The starting design was a 70-residue minibinder set against a cupin from Alphaproteobacteria.

Target: MKFKITRAKENKFESGLRGFFSYKNLGIEEATSGDFGANVIKAIEGKHANGEWHYHKLKFQMVFILKGSVEFEYKGEGTFTLNEGDVVYQPPEIHHREIKHSDDLELIEITSPAEFETISLSKNN

Starting design: DELERYLLAHASEFSLAIHRQAAAYLLQRKRQLRATSDPEDRERLQRMIGEQREVVYKIIGEEAERKAAQ

Co-folded model of the target and the binder:
Amino acid sequence: MKFKITRAKENKFESGLRGFFSYKNLGIEEATSGDFGANVIKAIEGKHANGEWHYHKLKFQMVFILKGSVEFEYKGEGTFTLNEGDVVYQPPEIHHREIKHSDDLELIEITSPAEFETISLSKNN
Amino acid sequence: DELERYLLAHASEFSLAIHRQAAAYLLQRKRQLRATSDPEDRERLQRMIGEQREVVYKIIGEEAERKAAQ
């Protein structure tokens, strides 16, 4: 692991896991040799979540809402709207889905490890 | 198909974890499609695969730009 400063001027949003979001890599994956990942995630105006249930094969996941709002449903816990300043800790493999988000949504996601599997649950009701 | 073969050969070379994950997600969907005969699941999976292909094509371009900036 090496000391690193990731400068905002040198950083940009790119494509990523979901087509309705863009992702800004914060350089943590490289600095920690994959032990941790960090991205700012931003909604793409006019694009909407598909509502699919899924889970992630990881050890740690935290989401901090920087701007706007998002509504998540968590199996066994319920449905919650997260607003600017809110933080959710998602336990490993918790089944969840996004209901909706505002067009101006921005959040930071921190994970361990940086690279993990996302398993779609593709179930009919 | 050509994209699936490309990803199987080259996705591990993508520099960003989120890019590798997006490729893996497309491949997972294709495996799910091959494993189901239910018409509703097949239609849904085909739609999602089509959407994810667009994402992955953008990623291929973005990865090429990253390597050129090296």
């Amino acid at each position: 692991m090496k000391f690193k400063i990731t400068r905002a001027k040198e950083n940009k949003f790119e494509s990523g896991l979901r087509g309705f979001f863009s992702y800004k890599n914060l350089g943590i994956e490289e600095a920690t040799s994959g032990d941790f990942g960090a991205n700012v995630i931003k909604a793409i105006e006019g694009k909407h979540a598909n509502g699919e249930w899924h889970y992630h094969k990881l050890k740690f996941q935290m989401v901090f809402i920087l701007k706007g709002s998002v509504e998540f449903e968590y199996k066994g816990e319920g449905t919650f709207t997260l607003n600017e300043g809110d933080v959710v800790y998602q336990p490993p493999e918790i089944h969840h889905r996004e209901i909706k988000h505002s067009d101006d949504l921005e959040l930071i996601e921190i994970t361990s490890p940086a690279e993990f599997e996302t398993i779609s649950l593709s179930k009919n009701n | 198909d050509e994209l699936e073969r490309y990803l199987l050969a080259h996705a591990s070379e993508f520099s960003l974890a989120i890019h590798r994950q997006a490729a893996a997600y497309l491949l997972q969907r294709k495996r799910q499609l091959r494993a189901t005969s239910d018409p509703e699941d097949r239609e849904r999976l085909q739609r999602m695969i089509g959407e994810q292909r667009e994402v992955v094509y953008k990623i291929i371009g973005e990865e090429a730009e990253r390597k050129a900036a090296q």

The binder rested on the target mainly through its second and third helices. Helix 2 ran from the target's Glu29 and Glu115 along the strand holding Thr118 to Ser120, while helix 3 reached the target's Glu52 and the loop from Glu14 to Leu17. All structures here were computed, and every effect on binding was a model's judgment of the interface, never a measurement. Each design added mutations to the template, meaning the best binder up to that point.

With the starting design as the baseline, A17K, R20Y and R66N together sharply lowered predicted affinity. In the template, the binder's Ala17 had nestled against the target's Ala114 and Glu115, while its Arg20 formed salt bridges with Glu29 and Glu115, and its Arg66 with Glu14. The variant could not be placed reliably. Losing arginines from an acidic surface was a plausible cause, but no mutation was isolated.

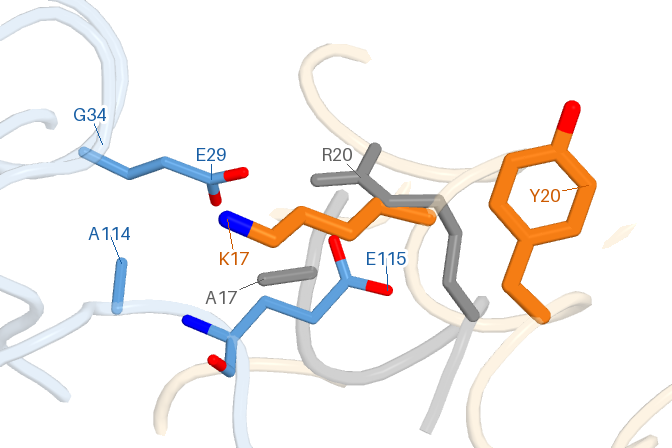
R20Y and A17K laid onto the template's pose near the target's Glu29, Ala114 and Glu115, with old side chains gray, new ones orange and target residues blue. Each close-up shows one of several predicted models, with close polar atoms joined by dashes; the description keeps to bonds found in a majority of the models.

L16Y was predicted to be indistinguishable from the template. Leucine and tyrosine at this binder loop position both lay against the target's Asn25, so the ring apparently added little. The template was unchanged.

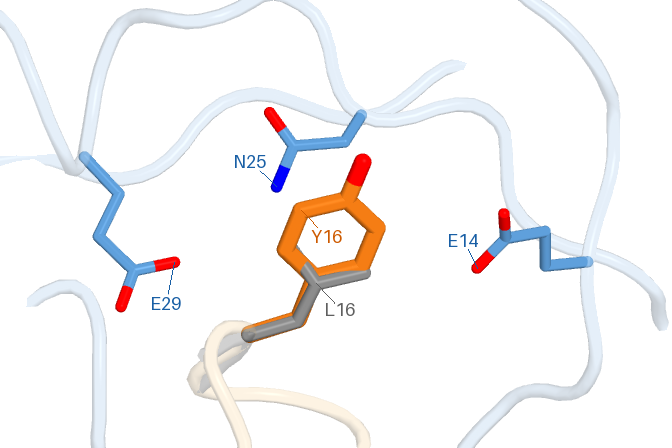
L16Y beside the target's Glu14, Asn25 and Glu29.

For M48F, the computed verdict was strongly beneficial. Methionine on helix 3 had touched the target's Glu52, whereas phenylalanine covered both Glu52 and Asn50. A broad, rigid side chain may have fitted this loop better than a flexible one. Nearby, the binder's Arg44 traded its salt bridge with Glu52 for a hydrogen bond to the target's Ser120. This design became the template.

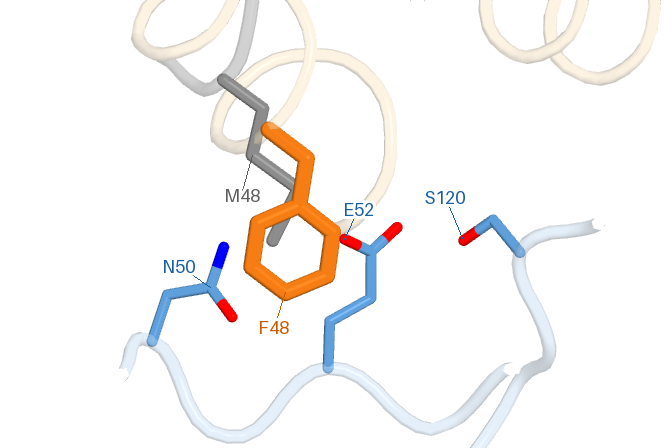
M48F with the target's Asn50, Glu52 and Ser120.

With E62D, the binder likely ranked far below the template. The binder's Glu62 had rested on the target's Glu14 and Ser15, hydrogen bonding to both the backbone and side chain of the serine. Aspartate, one carbon shorter, lost those contacts but remained near the like charge of Glu14. It seemed to keep the repulsion without the compensation.

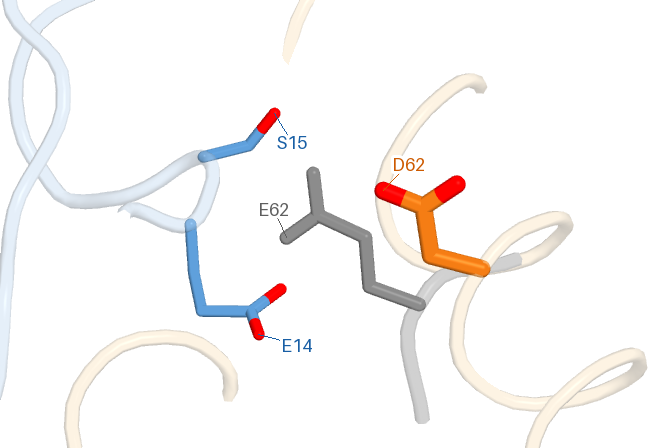
E62D next to the target's Glu14 and Ser15.

Modelled binding after A22G was worse than that of the template. The binder's alanine had sat against the target's Gly16, which glycine only grazed. Removing the methyl group probably loosened the fit, and glycine also tends to destabilize helices.

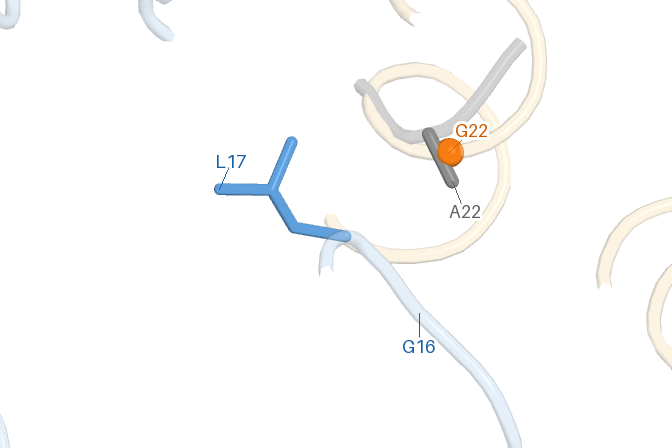
A22G facing the target's Gly16 and Leu17.

Relative to the template, R29Y raised predicted affinity. Arginine on helix 2 had formed a salt bridge with the target's Glu52, but also lay near the positive charge of the target's Arg18. Tyrosine hydrogen bonded to Glu52 and laid its ring against Glu52 and Ser120. It may have helped by keeping a polar link and adding packing while removing the repulsion. R29Y joined M48F in the template.

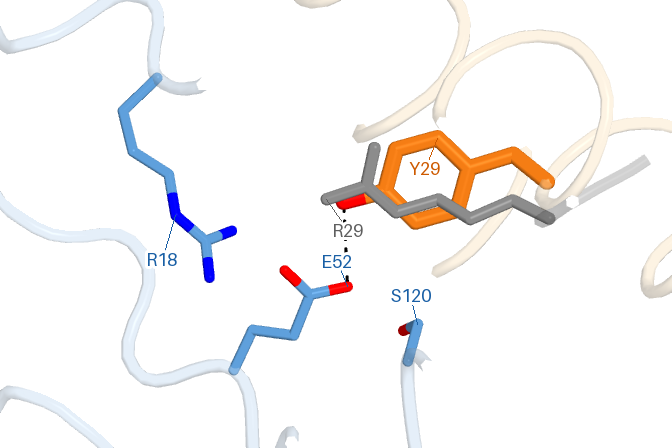
R29Y among the target's Arg18, Glu52 and Ser120.

Q52Y was expected to bind more loosely than the template. Like the binder's glutamine, tyrosine hydrogen bonded to the backbone of the target's Leu17, and it also leaned on that residue. The contacts did not explain the loss, and the glutamine stayed.

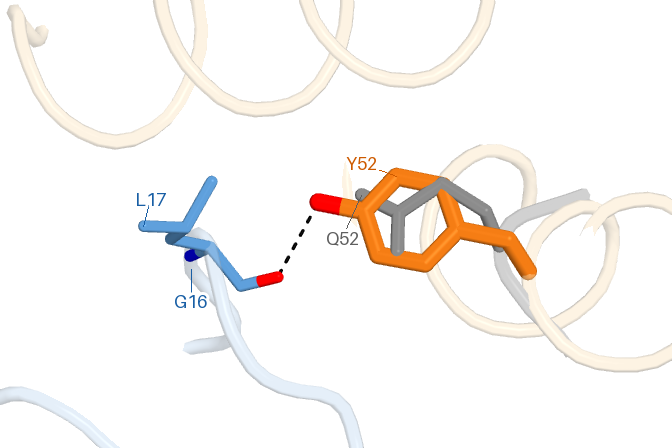
Q52Y near the target's Gly16 and Leu17.

The F48L variant was computed to be inconsequential. Leucine only brushed the target's Asn50 and Glu52, which phenylalanine had covered. The ring was therefore dispensable in this template, and its contacts may not have been the whole reason for the earlier gain over methionine. Phe48 was retained.

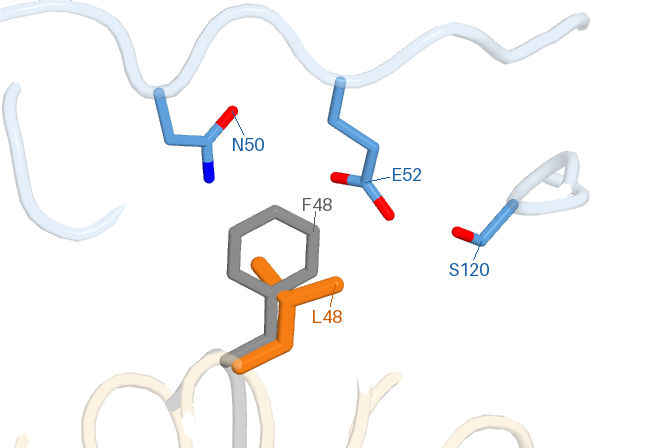
F48L with the target's Asn50, Glu52 and Ser120.

With L16I, R20Y and E40I, the binder was predicted to rank far below the template. The binder's Leu16 had made little contact, but its Arg20 had paired with the target's Glu29 and Glu115, and its Glu40 with Lys123. No dependable pose emerged. R20Y had now appeared in two such designs, which cast suspicion on it without proving it responsible.

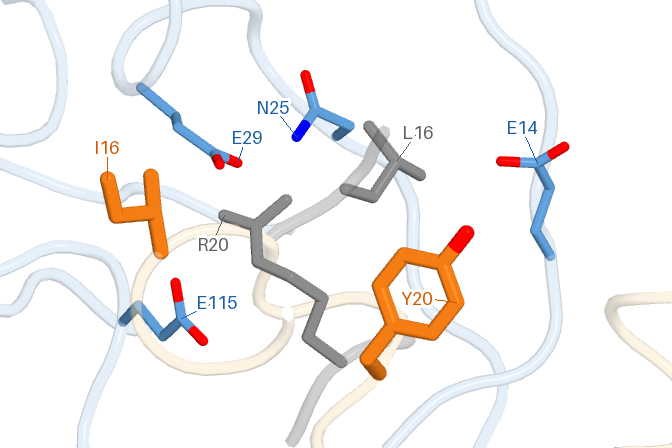
R20Y and L16I laid onto the template's pose near the target's Glu14, Asn25, Glu29 and Glu115.

Predicted binding after I18R, Q21T and A22L was much worse than the template's. The binder's Ile18 had packed against the target's Gly16 and Tyr23, and its Gln21 against Glu115 and Phe116, with a hydrogen bond to the Phe116 backbone. The variant's position was uncertain. A charge at a packing site, a shortened polar side chain or extra bulk near the target's Gly16 could each have contributed.

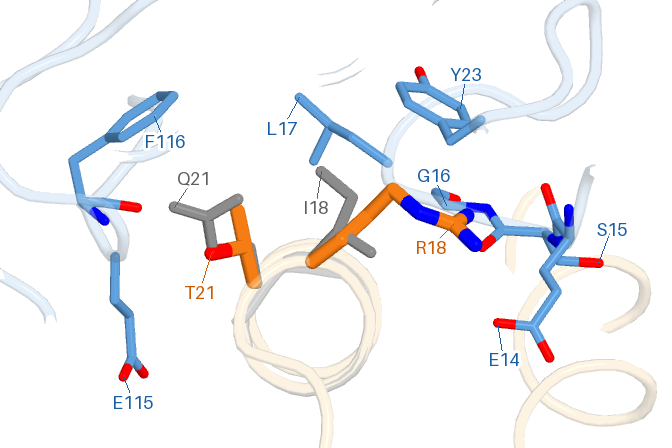
I18R and Q21T laid onto the template's pose near the target's Gly16, Tyr23, Glu115 and Phe116.

Against the same baseline, Y29T, R44M and K58H greatly lowered predicted affinity. Threonine gave up tyrosine's hydrogen bond to the target's Glu52 and scarcely reached Ser120. Methionine settled against the target's Ser122, and binder position 58 remained at the fringe of Ser15. The missing tyrosine contacts offered the most visible explanation, though the three effects could not be separated.

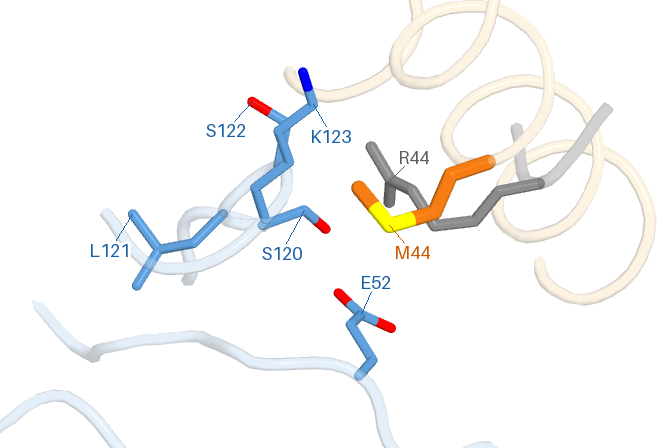
R44M near the target's Glu52, Ser120 and Ser122.

I59T probably bound about as tightly as the template, by the model's estimate. Isoleucine and threonine on helix 3 both touched the target's Ser15, suggesting that this contact could tolerate a smaller, polar side chain. Ile59 remained.

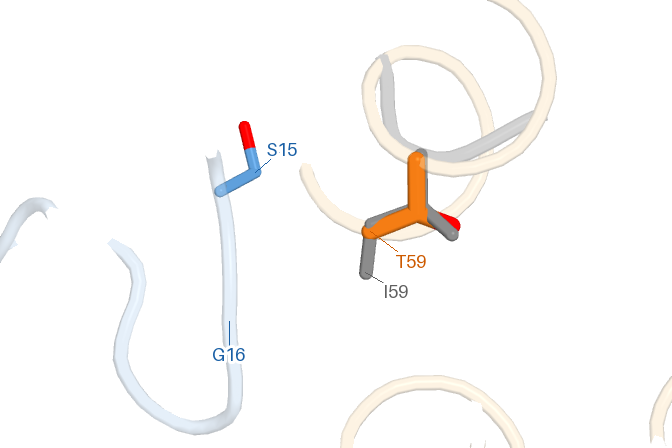
I59T beside the target's Ser15 and Gly16.

The computed verdict on R44L was detrimental. In this template the binder's arginine only skimmed the target's Glu52 and Ser120 to Ser122, and leucine made no lasting contact. Such faint contacts explained little, although a positive charge near Glu52 may have helped from a distance.

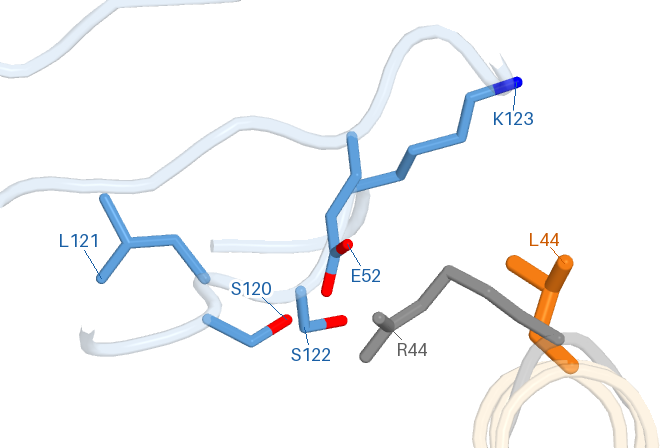
R44L with the target's Glu52 and Ser120 to Lys123.

With E65F, the binder likely ranked alongside the template. Glutamate on helix 3 had formed a salt bridge with the target's Lys12, which phenylalanine hardly reached. That ion pair apparently contributed little, as is common where charges are exposed to water. The mutation was not kept.

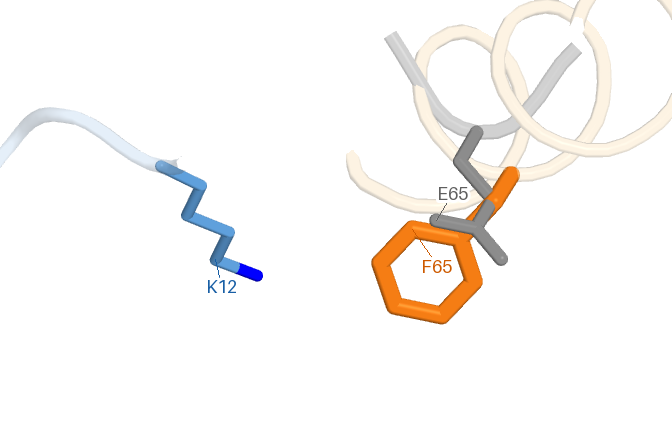
E65F near the target's Lys12.

Modelled binding after L16Y, H19M and Y25L was better than that of the template. The binder's Tyr16 lay against the target's Asn25, and its Met19 packed against Glu14 in place of histidine's hydrogen bond to the Ser15 backbone. The binder's Leu25 kept only the contact with the target's Leu17, shedding tyrosine's wider packing and its hydrogen bond to Glu52.

Meanwhile, the binder's Ile18 gained packing and a backbone-to-backbone hydrogen bond with that Leu17, so helix 2 may have seated more closely on the loop. L16Y alone had been neutral in the starting design, but credit here belonged to the set. All three entered the template.

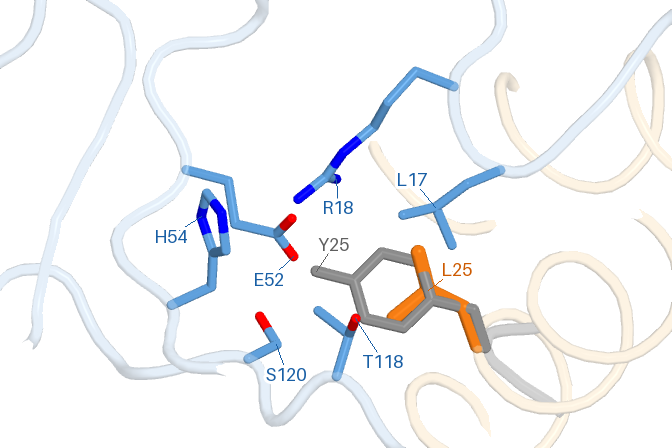
Y25L among the target's Leu17, Arg18, Glu52, Thr118 and Ser120.

On this new template, F48R sharply reduced predicted affinity. Phenylalanine had covered the target's Asn50 and Glu52, whereas arginine found no stable partner and the binder shifted its pose. Since leucine had been tolerated, the position seemed to prefer an uncharged, hydrophobic side chain, despite the nearby glutamate.

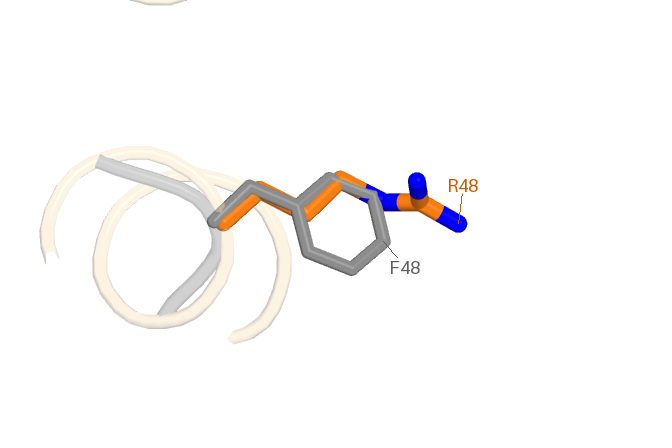
F48R, with the old binder laid onto the new pose and no target residue near enough to draw.

I59V was expected to bind more loosely than the template. Isoleucine now touched the target's Ser15 and Gly16, while valine reached only Ser15, and several helix 2 contacts also disappeared. The similarly sized threonine had been neutral on the previous template, so size alone was no explanation. The position may have become more sensitive once it reached Gly16.

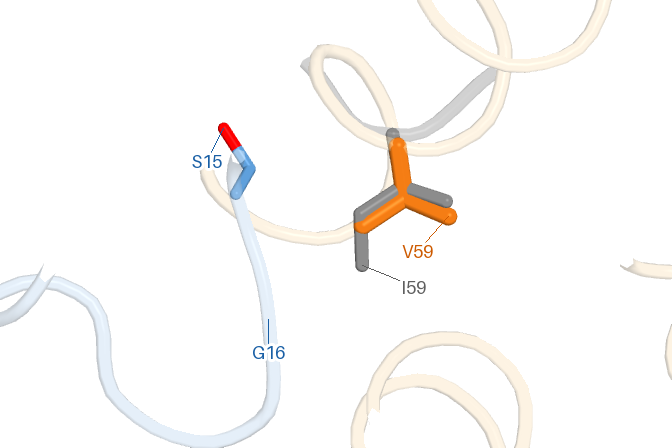
I59V beside the target's Ser15 and Gly16.

For I18L, the computed verdict was neutral. Leucine kept the contact with the target's Tyr23 and picked up Asn39, but lost isoleucine's contacts with Gly16 and Leu17, including the backbone hydrogen bond. The exchange apparently balanced out, and the binder kept Ile18.

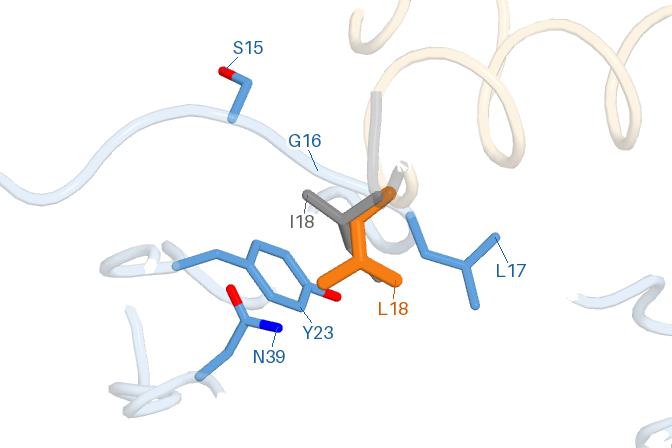
I18L among the target's Gly16, Leu17, Tyr23 and Asn39.

With S15Y, the binder was predicted to rank far below the template. This serine, in the binder loop before helix 2, had only grazed the target's Glu29, yet the tyrosine variant had no trustworthy pose. The contacts did not account for this, though a bulky ring might have disturbed the loop or the start of the helix.

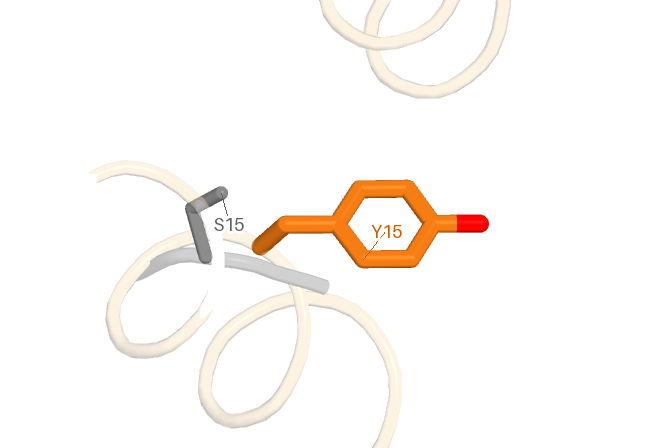
S15Y laid onto the template's pose, with no target residue near enough to draw.

The best design overall carried L16Y, H19M, Y25L, R29Y and M48F. It was predicted to bind far better than the starting design, and its interface was modelled with confidence.

Final design: DELERYLLAHASEFSYAIMRQAAALLLQYKRQLRATSDPEDRERLQRFIGEQREVVYKIIGEEAERKAAQ

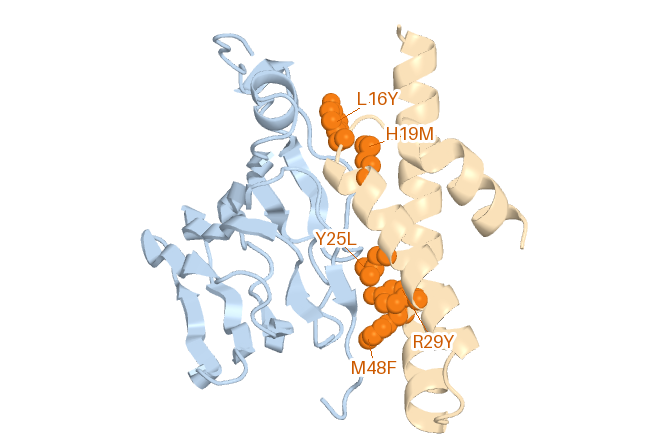
The final complex, with the target pale blue, the binder pale orange and the side chains that differ from the start as orange spheres.

The predictions favored a binder that met the target's Asn50, Glu52 and Ser120 with uncharged bulk: phenylalanine or leucine at position 48, and tyrosine at 29 to combine packing with a hydrogen bond. They also favored keeping the binder's Arg44 nearby. Along the target's loop from Glu14 to Leu17, the preferred binder residues were isoleucine or leucine at 18, alanine at 22, glutamine at 52, isoleucine at 59 and a glutamate at 62 long enough to reach Ser15. Tyr16, Met19 and Leu25 were favored as a group. The binder's Arg20, paired with the target's Glu29 and Glu115, and its Gln21, against Phe116, looked worth preserving, though neither was changed alone.

The predictions argued against arginine at binder position 48, aspartate at 62 and tyrosine at 15 most strongly, and also against glycine at 22, leucine at 44, tyrosine at 52 and valine at 59. Although much of this target surface was acidic, the modelled gains came from uncharged side chains that packed against it, and none came from adding positive charge.